Target, a Sphingomonadales ribosome-associated heat shock protein implicated in recycling the 50S subunit: MRLDRLLVYLRLARTRSRACAFIEEGHIRLNGRHVRRAKEEIGIGDILVLPWGDGVRIIEILSLPDRRGPPGMARSHYRELDRSAQSAIAPNQTDD

Starting nanobody: QVQLVESGGGSVQPGESLRLSCQASGRGVSILRTAWYRQAPGKQRELVARITISDITKYGDSAWGRFTISRDNTRNTVYLQMTSLNVEDTAVYYCNGEAWDERVPGGWVSYWGRGTQVTVSS

Here is the predicted structure of the unmutated complex.
Amino acid sequence: MRLDRLLVYLRLARTRSRACAFIEEGHIRLNGRHVRRAKEEIGIGDILVLPWGDGVRIIEILSLPDRRGPPGMARSHYRELDRSAQSAIAPNQTDD
Amino acid sequence: QVQLVESGGGSVQPGESLRLSCQASGRGVSILRTAWYRQAPGKQRELVARITISDITKYGDSAWGRFTISRDNTRNTVYLQMTSLNVEDTAVYYCNGEAWDERVPGGWVSYWGRGTQVTVSS
């Protein structure tokens, strides 16, 4: 699914034009890689890092939306992660 | 930082099974994706399987129908169950973990294990 359409359907950008501008700034990461193309292909299990306010939002795509739905439906398509979120391998806190 | 330690490799005969383990240890960085790669002599490293923090999996062509990736959060371990092994599966198998770490310039960090040898021979 195209990244520009995905951002609109997830309500992470209001319009396709704003989504394209956001992507073209080059600060969005897809699975660690910076992306600049609005046509960038996004699939299930991909991880996006989005500049947001003073920091970032980290989201994993759980399913692909087929339309711009209500806010609750939009949020159901992704999982928001934070730096303390459990991984596929849960990290140890420290060795001390 | 984070260390990834592979285990479970060894020598087996065609048709047999092995289970590889990748255990993470170190300071509290959440690993978002864990993958198994392999590299046979004279070949490029290739993806075998990947699992995300939400248990979403992807398999490379070489793993199709024979390998299963899974994770156990209580043991900080990701497994690769390999069945119906054949000679073409002989390779070094590497664990890869990818994380976001705000303390690192650029934020995105990739960790690699040292690898574990799998040998399939008659």

The site spans target strands carrying I47, V49, I58, E60 and R79, plus neighbouring loops. Numbering runs sequentially along each chain rather than by an antibody scheme, and edits always concern the binder. All structures and outcomes are computed, not measured, with each comparison resting on a score for the predicted interface.

## Design 1

Problem: Binder S30 grazes the target, while W100 and W108 cover target I58, V49 and I47 between them. What do S30R, W100E and W108F do together?

Solution: The score is level, so the start is kept. In a shifted pose, R30 hydrogen-bonds to target D82's backbone, E100 and F108 cover less, and binder R33 pairs with target D46. Gains may offset losses.

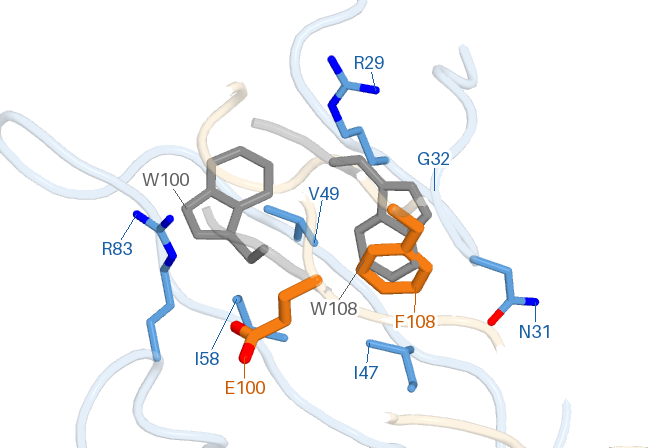
W108F and W100E near target I47, V49 and I58, with old side chains gray, new ones orange and target residues blue. These views use one predicted model apiece and draw its polar contacts as dashes; the text counts only contacts that most of the models share.

## Design 2

Problem: Binder L32, in CDR1, rests on target I47. How does L32V compare?

Solution: It is far inferior by the score, with no reliable pose. Valine may be too short to reach I47.

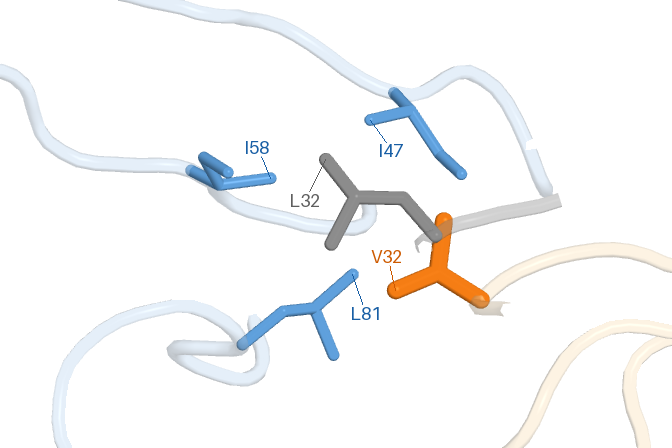
L32V near target I47, I58 and L81.

## Design 3

Problem: In CDR2, binder I56 lies against target I44, G45 and L62. What follows from I56F?

Solution: A far inferior design by the score, with uncertain placement. The ring may fit this patch poorly.

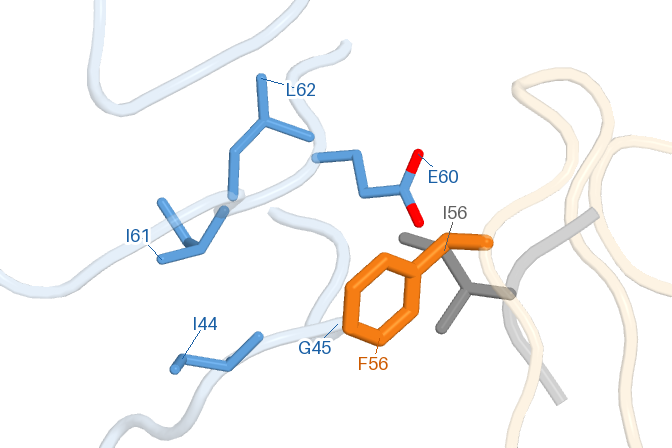
I56F near target I44, G45 and L62.

## Design 4

Problem: Binder W108, in CDR3, spans target N31, G32, I47 and V49. What does W108F do alone?

Solution: By the score it is far inferior, and no dependable pose emerges. Tryptophan's broader ring probably matters here; the companion edits in design 1 may compensate for its loss.

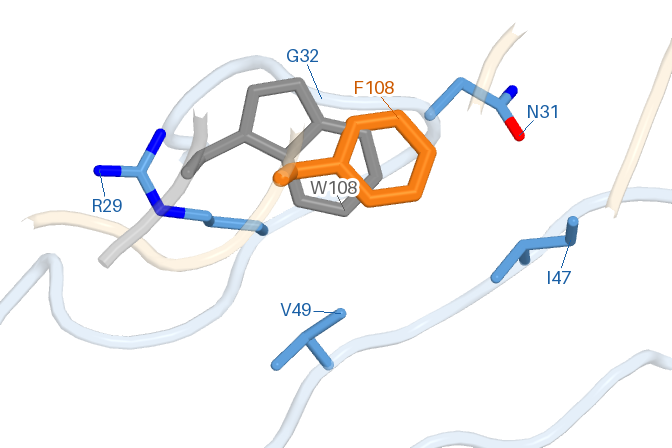
W108F near target N31, G32, I47 and V49.

## Design 5

Problem: How does I56M fare where isoleucine meets target I44, G45 and L62?

Solution: Far inferior by the score, it cannot be placed reliably. As phenylalanine also loses, isoleucine's branched shape seems to matter beyond hydrophobicity.

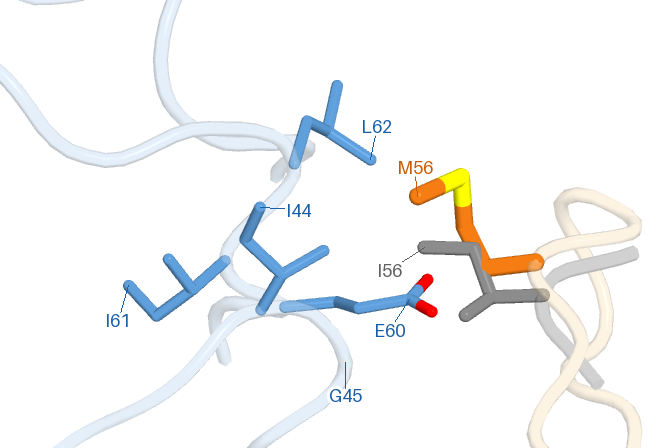
I56M near target I44, G45 and L62.

## Design 6

Problem: Binder S54, in CDR2, hydrogen-bonds to target E60 and R79. What happens with S54N?

Solution: The design is far inferior by the score, its pose unresolved. Asparagine can also hydrogen-bond, but may be too long for a spot that suits a small hydroxyl.

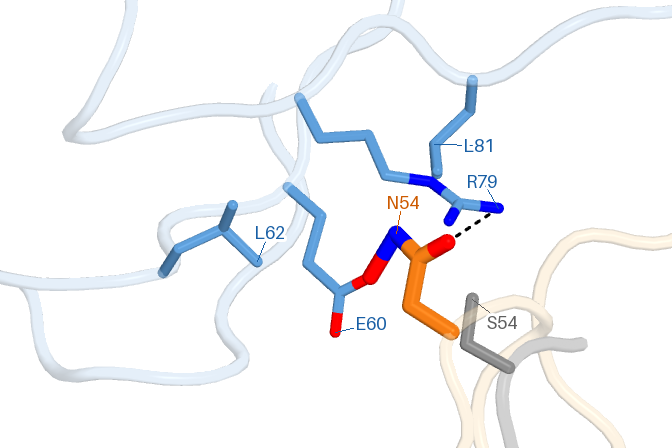
S54N near target E60 and R79.

## Design 7

Problem: Binder G28 grazes target P91, I51 has no lasting contact, and G106's backbone bonds to target R29. What about G28Y, I51F and G106K?

Solution: The trio is inferior by the score. The nanobody docks differently, with Y28 against target I47, L81, E60 and R79, and K106 merely brushing target S87. Tyrosine may compete for the patch CDR2 uses, though no edit is isolated.

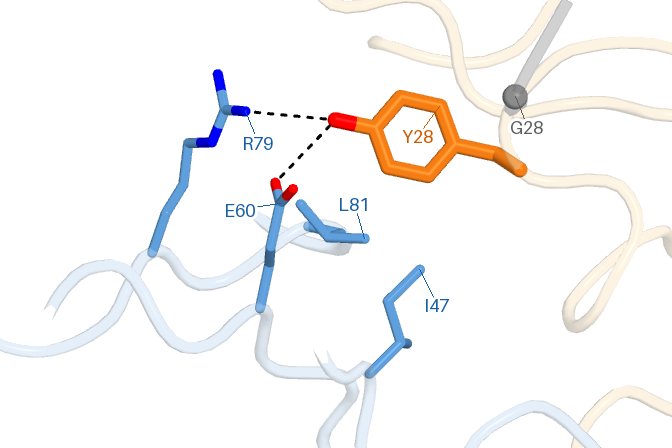
G28Y near target I47, E60, R79 and L81, with the old binder laid onto the new pose.

## Design 8

Problem: Binder I31 brushes target I89, T34 has no steady partner, and I53 meets target L81 while its backbone bonds to R79. How do I31L, T34L and I53H compare?

Solution: They are far inferior by the score and leave the pose uncertain. Polar histidine may suit target L81 poorly, but either leucine could be responsible.

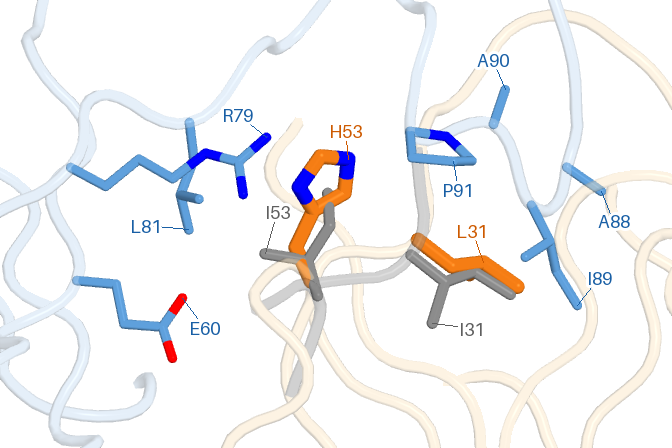
I53H and I31L near target R79, L81 and I89.

## Design 9

Problem: Binder R33, in CDR1, hydrogen-bonds to target N31 and leans on I47. What does R33T bring?

Solution: It is superior by the score and becomes the best design so far. T33 keeps the I47 contact, and binder R50 now bonds to target N31 and G45's backbone, although binder I53 loses its backbone bond. The smaller residue may make room for R50.

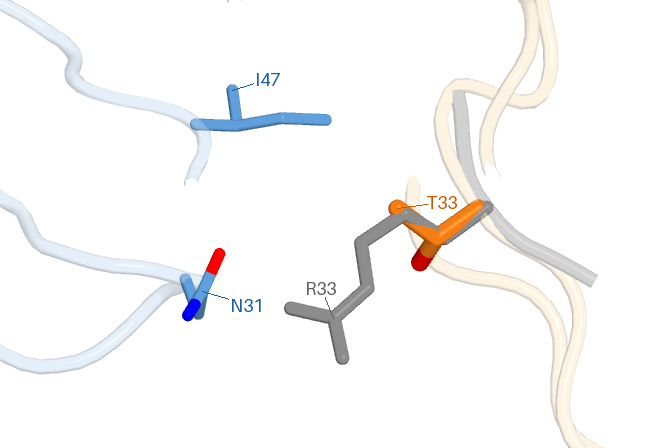
R33T near target N31 and I47.

## Design 10

Problem: Binder R27, in CDR1, lies against target D95. What is the effect of R27Y?

Solution: The result is far inferior by the score, without a trustworthy pose. Losing a positive charge beside aspartate may contribute.

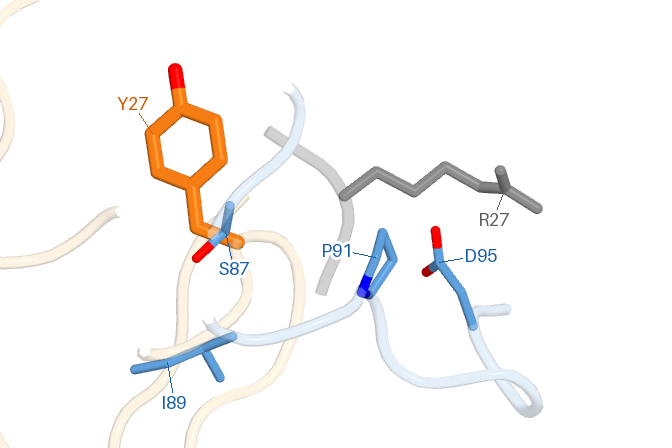
R27Y near target I89, P91 and D95, with the variant laid onto the earlier pose.

## Design 11

Problem: Binder S30 skims target A85 to A88, while V104 and P105 lack steady contacts. How do S30L, V104E and P105R fare?

Solution: Superior by the score, all three carry forward. L30 grazes target L81 and D82, the other two still lack partners, and binder E102 gains packing against target R83. These modest changes do not clearly explain the gain.

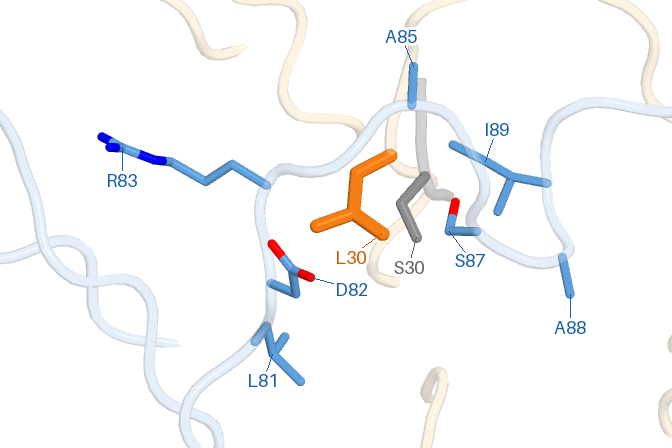
S30L near target L81, D82 and R83.

## Design 12

Problem: Binder W100 and W108 cover the strands around target V49, and E102 forms a salt bridge with target R83. What comes of W100E, E102D and W108I?

Solution: By the score this is far inferior, and placement is unreliable. Removing both large rings probably strips cover from the hydrophobic strands, though the effects cannot be separated.

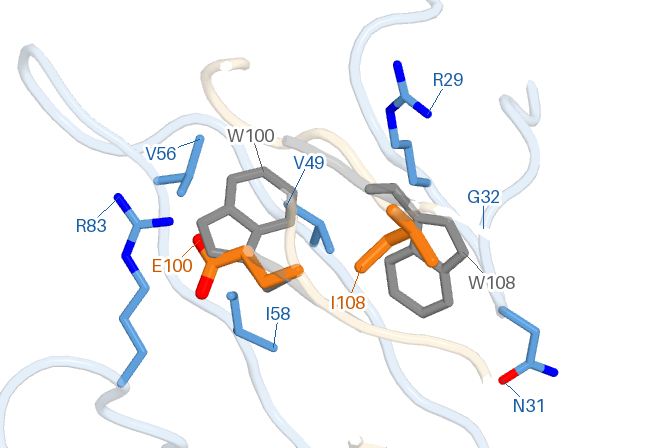
W108I and W100E near target V49, V56 and I58.

## Design 13

Problem: What happens when I56R puts a charge where isoleucine touches target I44, G45 and L62?

Solution: The design is far inferior by the score and lacks a settled pose. Long, charged arginine is presumably a poor match for compact nonpolar packing.

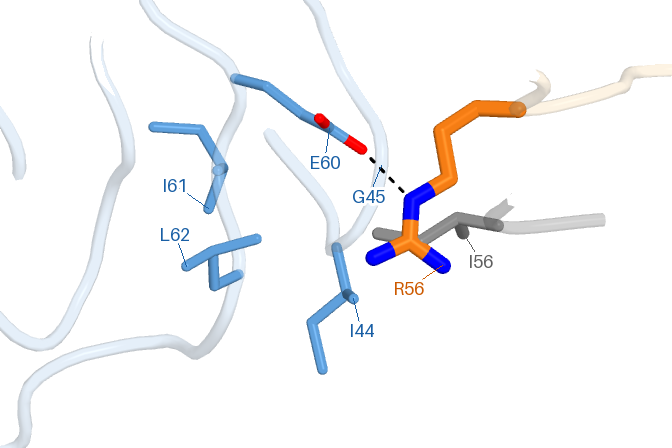
I56R near target I44, G45 and L62.

## Design 14

Problem: How does W108G compare, given tryptophan's contacts with target N31, G32, I47 and V49?

Solution: It proves far inferior by the score, with no credible pose. Glycine has no side chain and likely leaves this surface bare.

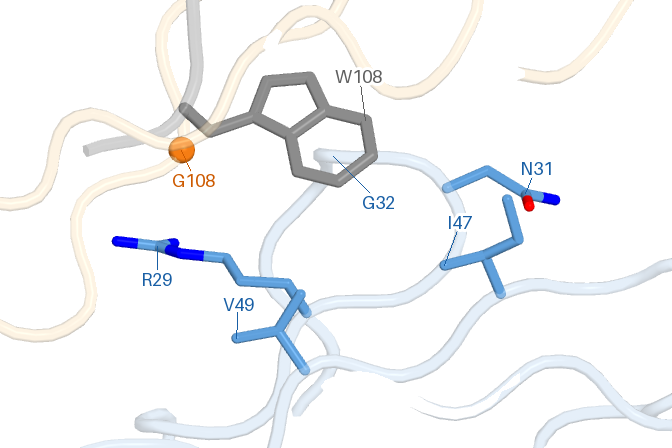
W108G near target N31, G32, I47 and V49.

## Design 15

Problem: Binder G26 skims target I89, A90 and Q93; G28 and G107 have no steady partners. What do G26L, G28R and G107F change?

Solution: The score is essentially unchanged, and none is kept. No new side chain holds a contact. The pose shifts, bringing binder L30 onto target Q86 but breaking binder G106's bond to target R29, among other losses, perhaps an even trade.

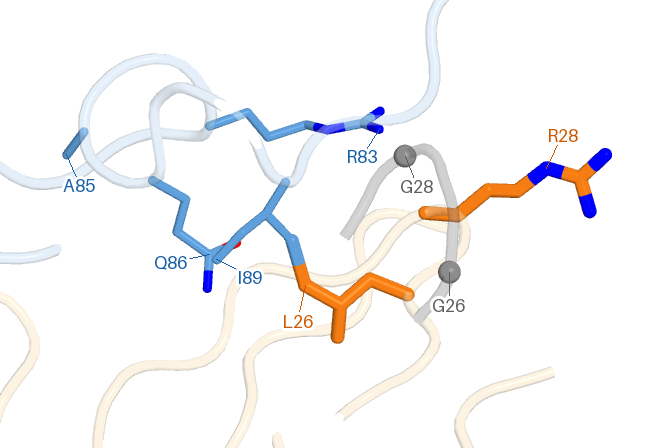
G26L and G28R near target R83, Q86 and I89.

## Design 16

Problem: Binder G26 grazes target I89, V29 rests on it, and R50 bonds to target N31 and G45. What about G26L, V29L and R50L?

Solution: Together they are far inferior by the score. L29's backbone bonds to target Q86, but L26 and L50 hold no contacts, and binder N76 leaves target I89. Losing R50's bonds and the I89 packing may both cost.

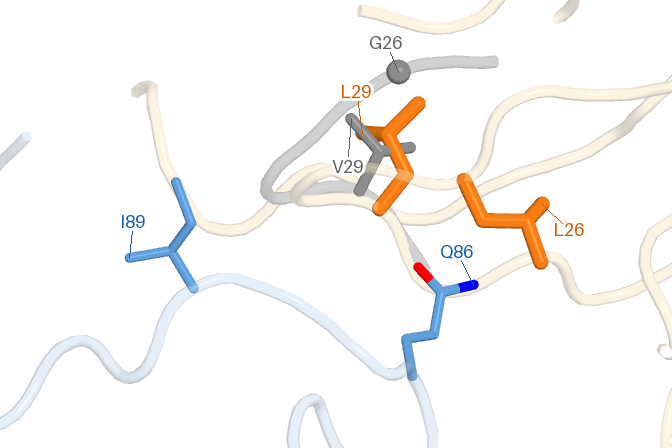
V29L and G26L near target Q86 and I89.

## Design 17

Problem: Binder I53, in CDR2, now rests only on target L81. How does I53F fare?

Solution: It is superior by the score and is kept. F53 reaches target I47, E60, R79 and L81, and binder S54 adds a backbone bond to E60. Binder L30 settles against target L81 and R83. The wider packing plausibly outweighs the accompanying loss of binder R50's hydrogen bonds.

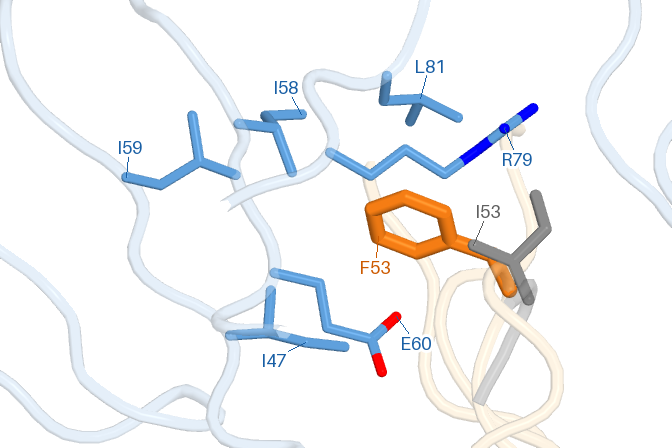
I53F near target I47, E60, R79 and L81.

## Design 18

Problem: Binder R27 and R50 now only brush the target, around T94 and N31 respectively, while E102 pairs with target R83. What results from R27S, R50Y and E102D?

Solution: The design is far inferior by the score. In a shifted pose, S27 has no steady contact, Y50 grazes target N31, and D102 keeps the salt bridge. The contacts do not explain so large a drop.

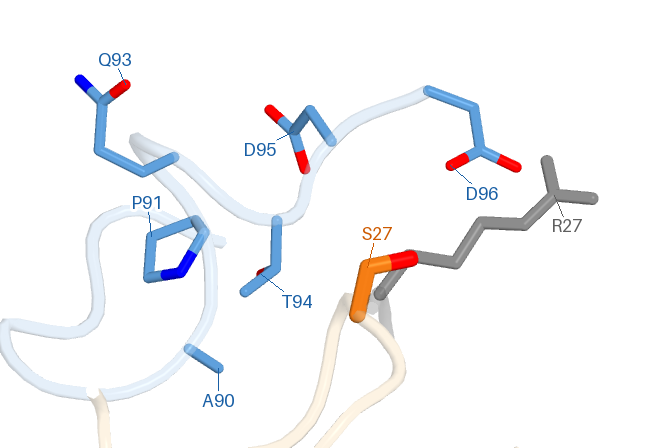
R27S near target T94, D95 and D96.

## What the predictions favor

Design 17 is the best overall. Carrying S30L, R33T, I53F, V104E and P105R, it is far superior to the start by the score, with a confidently predicted interface.

Its sequence: QVQLVESGGGSVQPGESLRLSCQASGRGVLILTTAWYRQAPGKQRELVARITFSDITKYGDSAWGRFTISRDNTRNTVYLQMTSLNVEDTAVYYCNGEAWDERERGGWVSYWGRGTQVTVSS

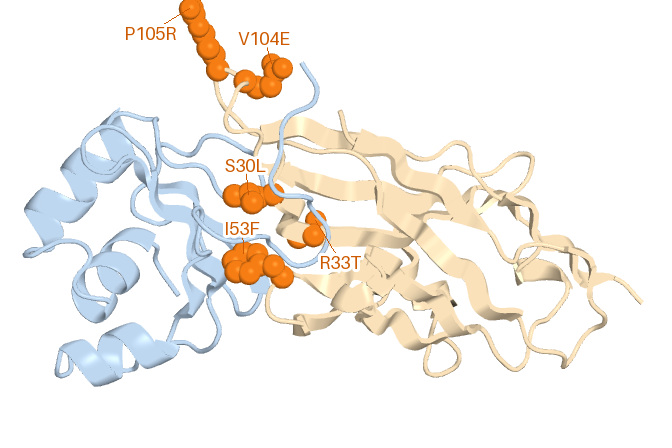
The final complex, with the target pale blue, the binder pale orange and side chains that differ from the start as orange spheres.

The predictions favor hydrophobic cover for the target's strands: binder L32 on target I47, W100 over target V49, V56 and I58, and W108 between target N31 and V49. In CDR2, they favor aromatic F53 against target I47 and L81, small polar S54 bonding to target E60, and branched I56 beside target G45 and L62. Threonine is preferred to arginine at binder position 33. Around this core, binder E102 and R103 form modelled salt bridges with target R83 and D96, while binder I31 and framework residues surround target I89.

The predictions argue against shrinking binder L32 or W108, lengthening S54, putting tyrosine at 27, or replacing I56 with an aromatic, flexible or charged side chain. Even conservative swaps can cost heavily, which suggests that shape matters here as much as chemical class.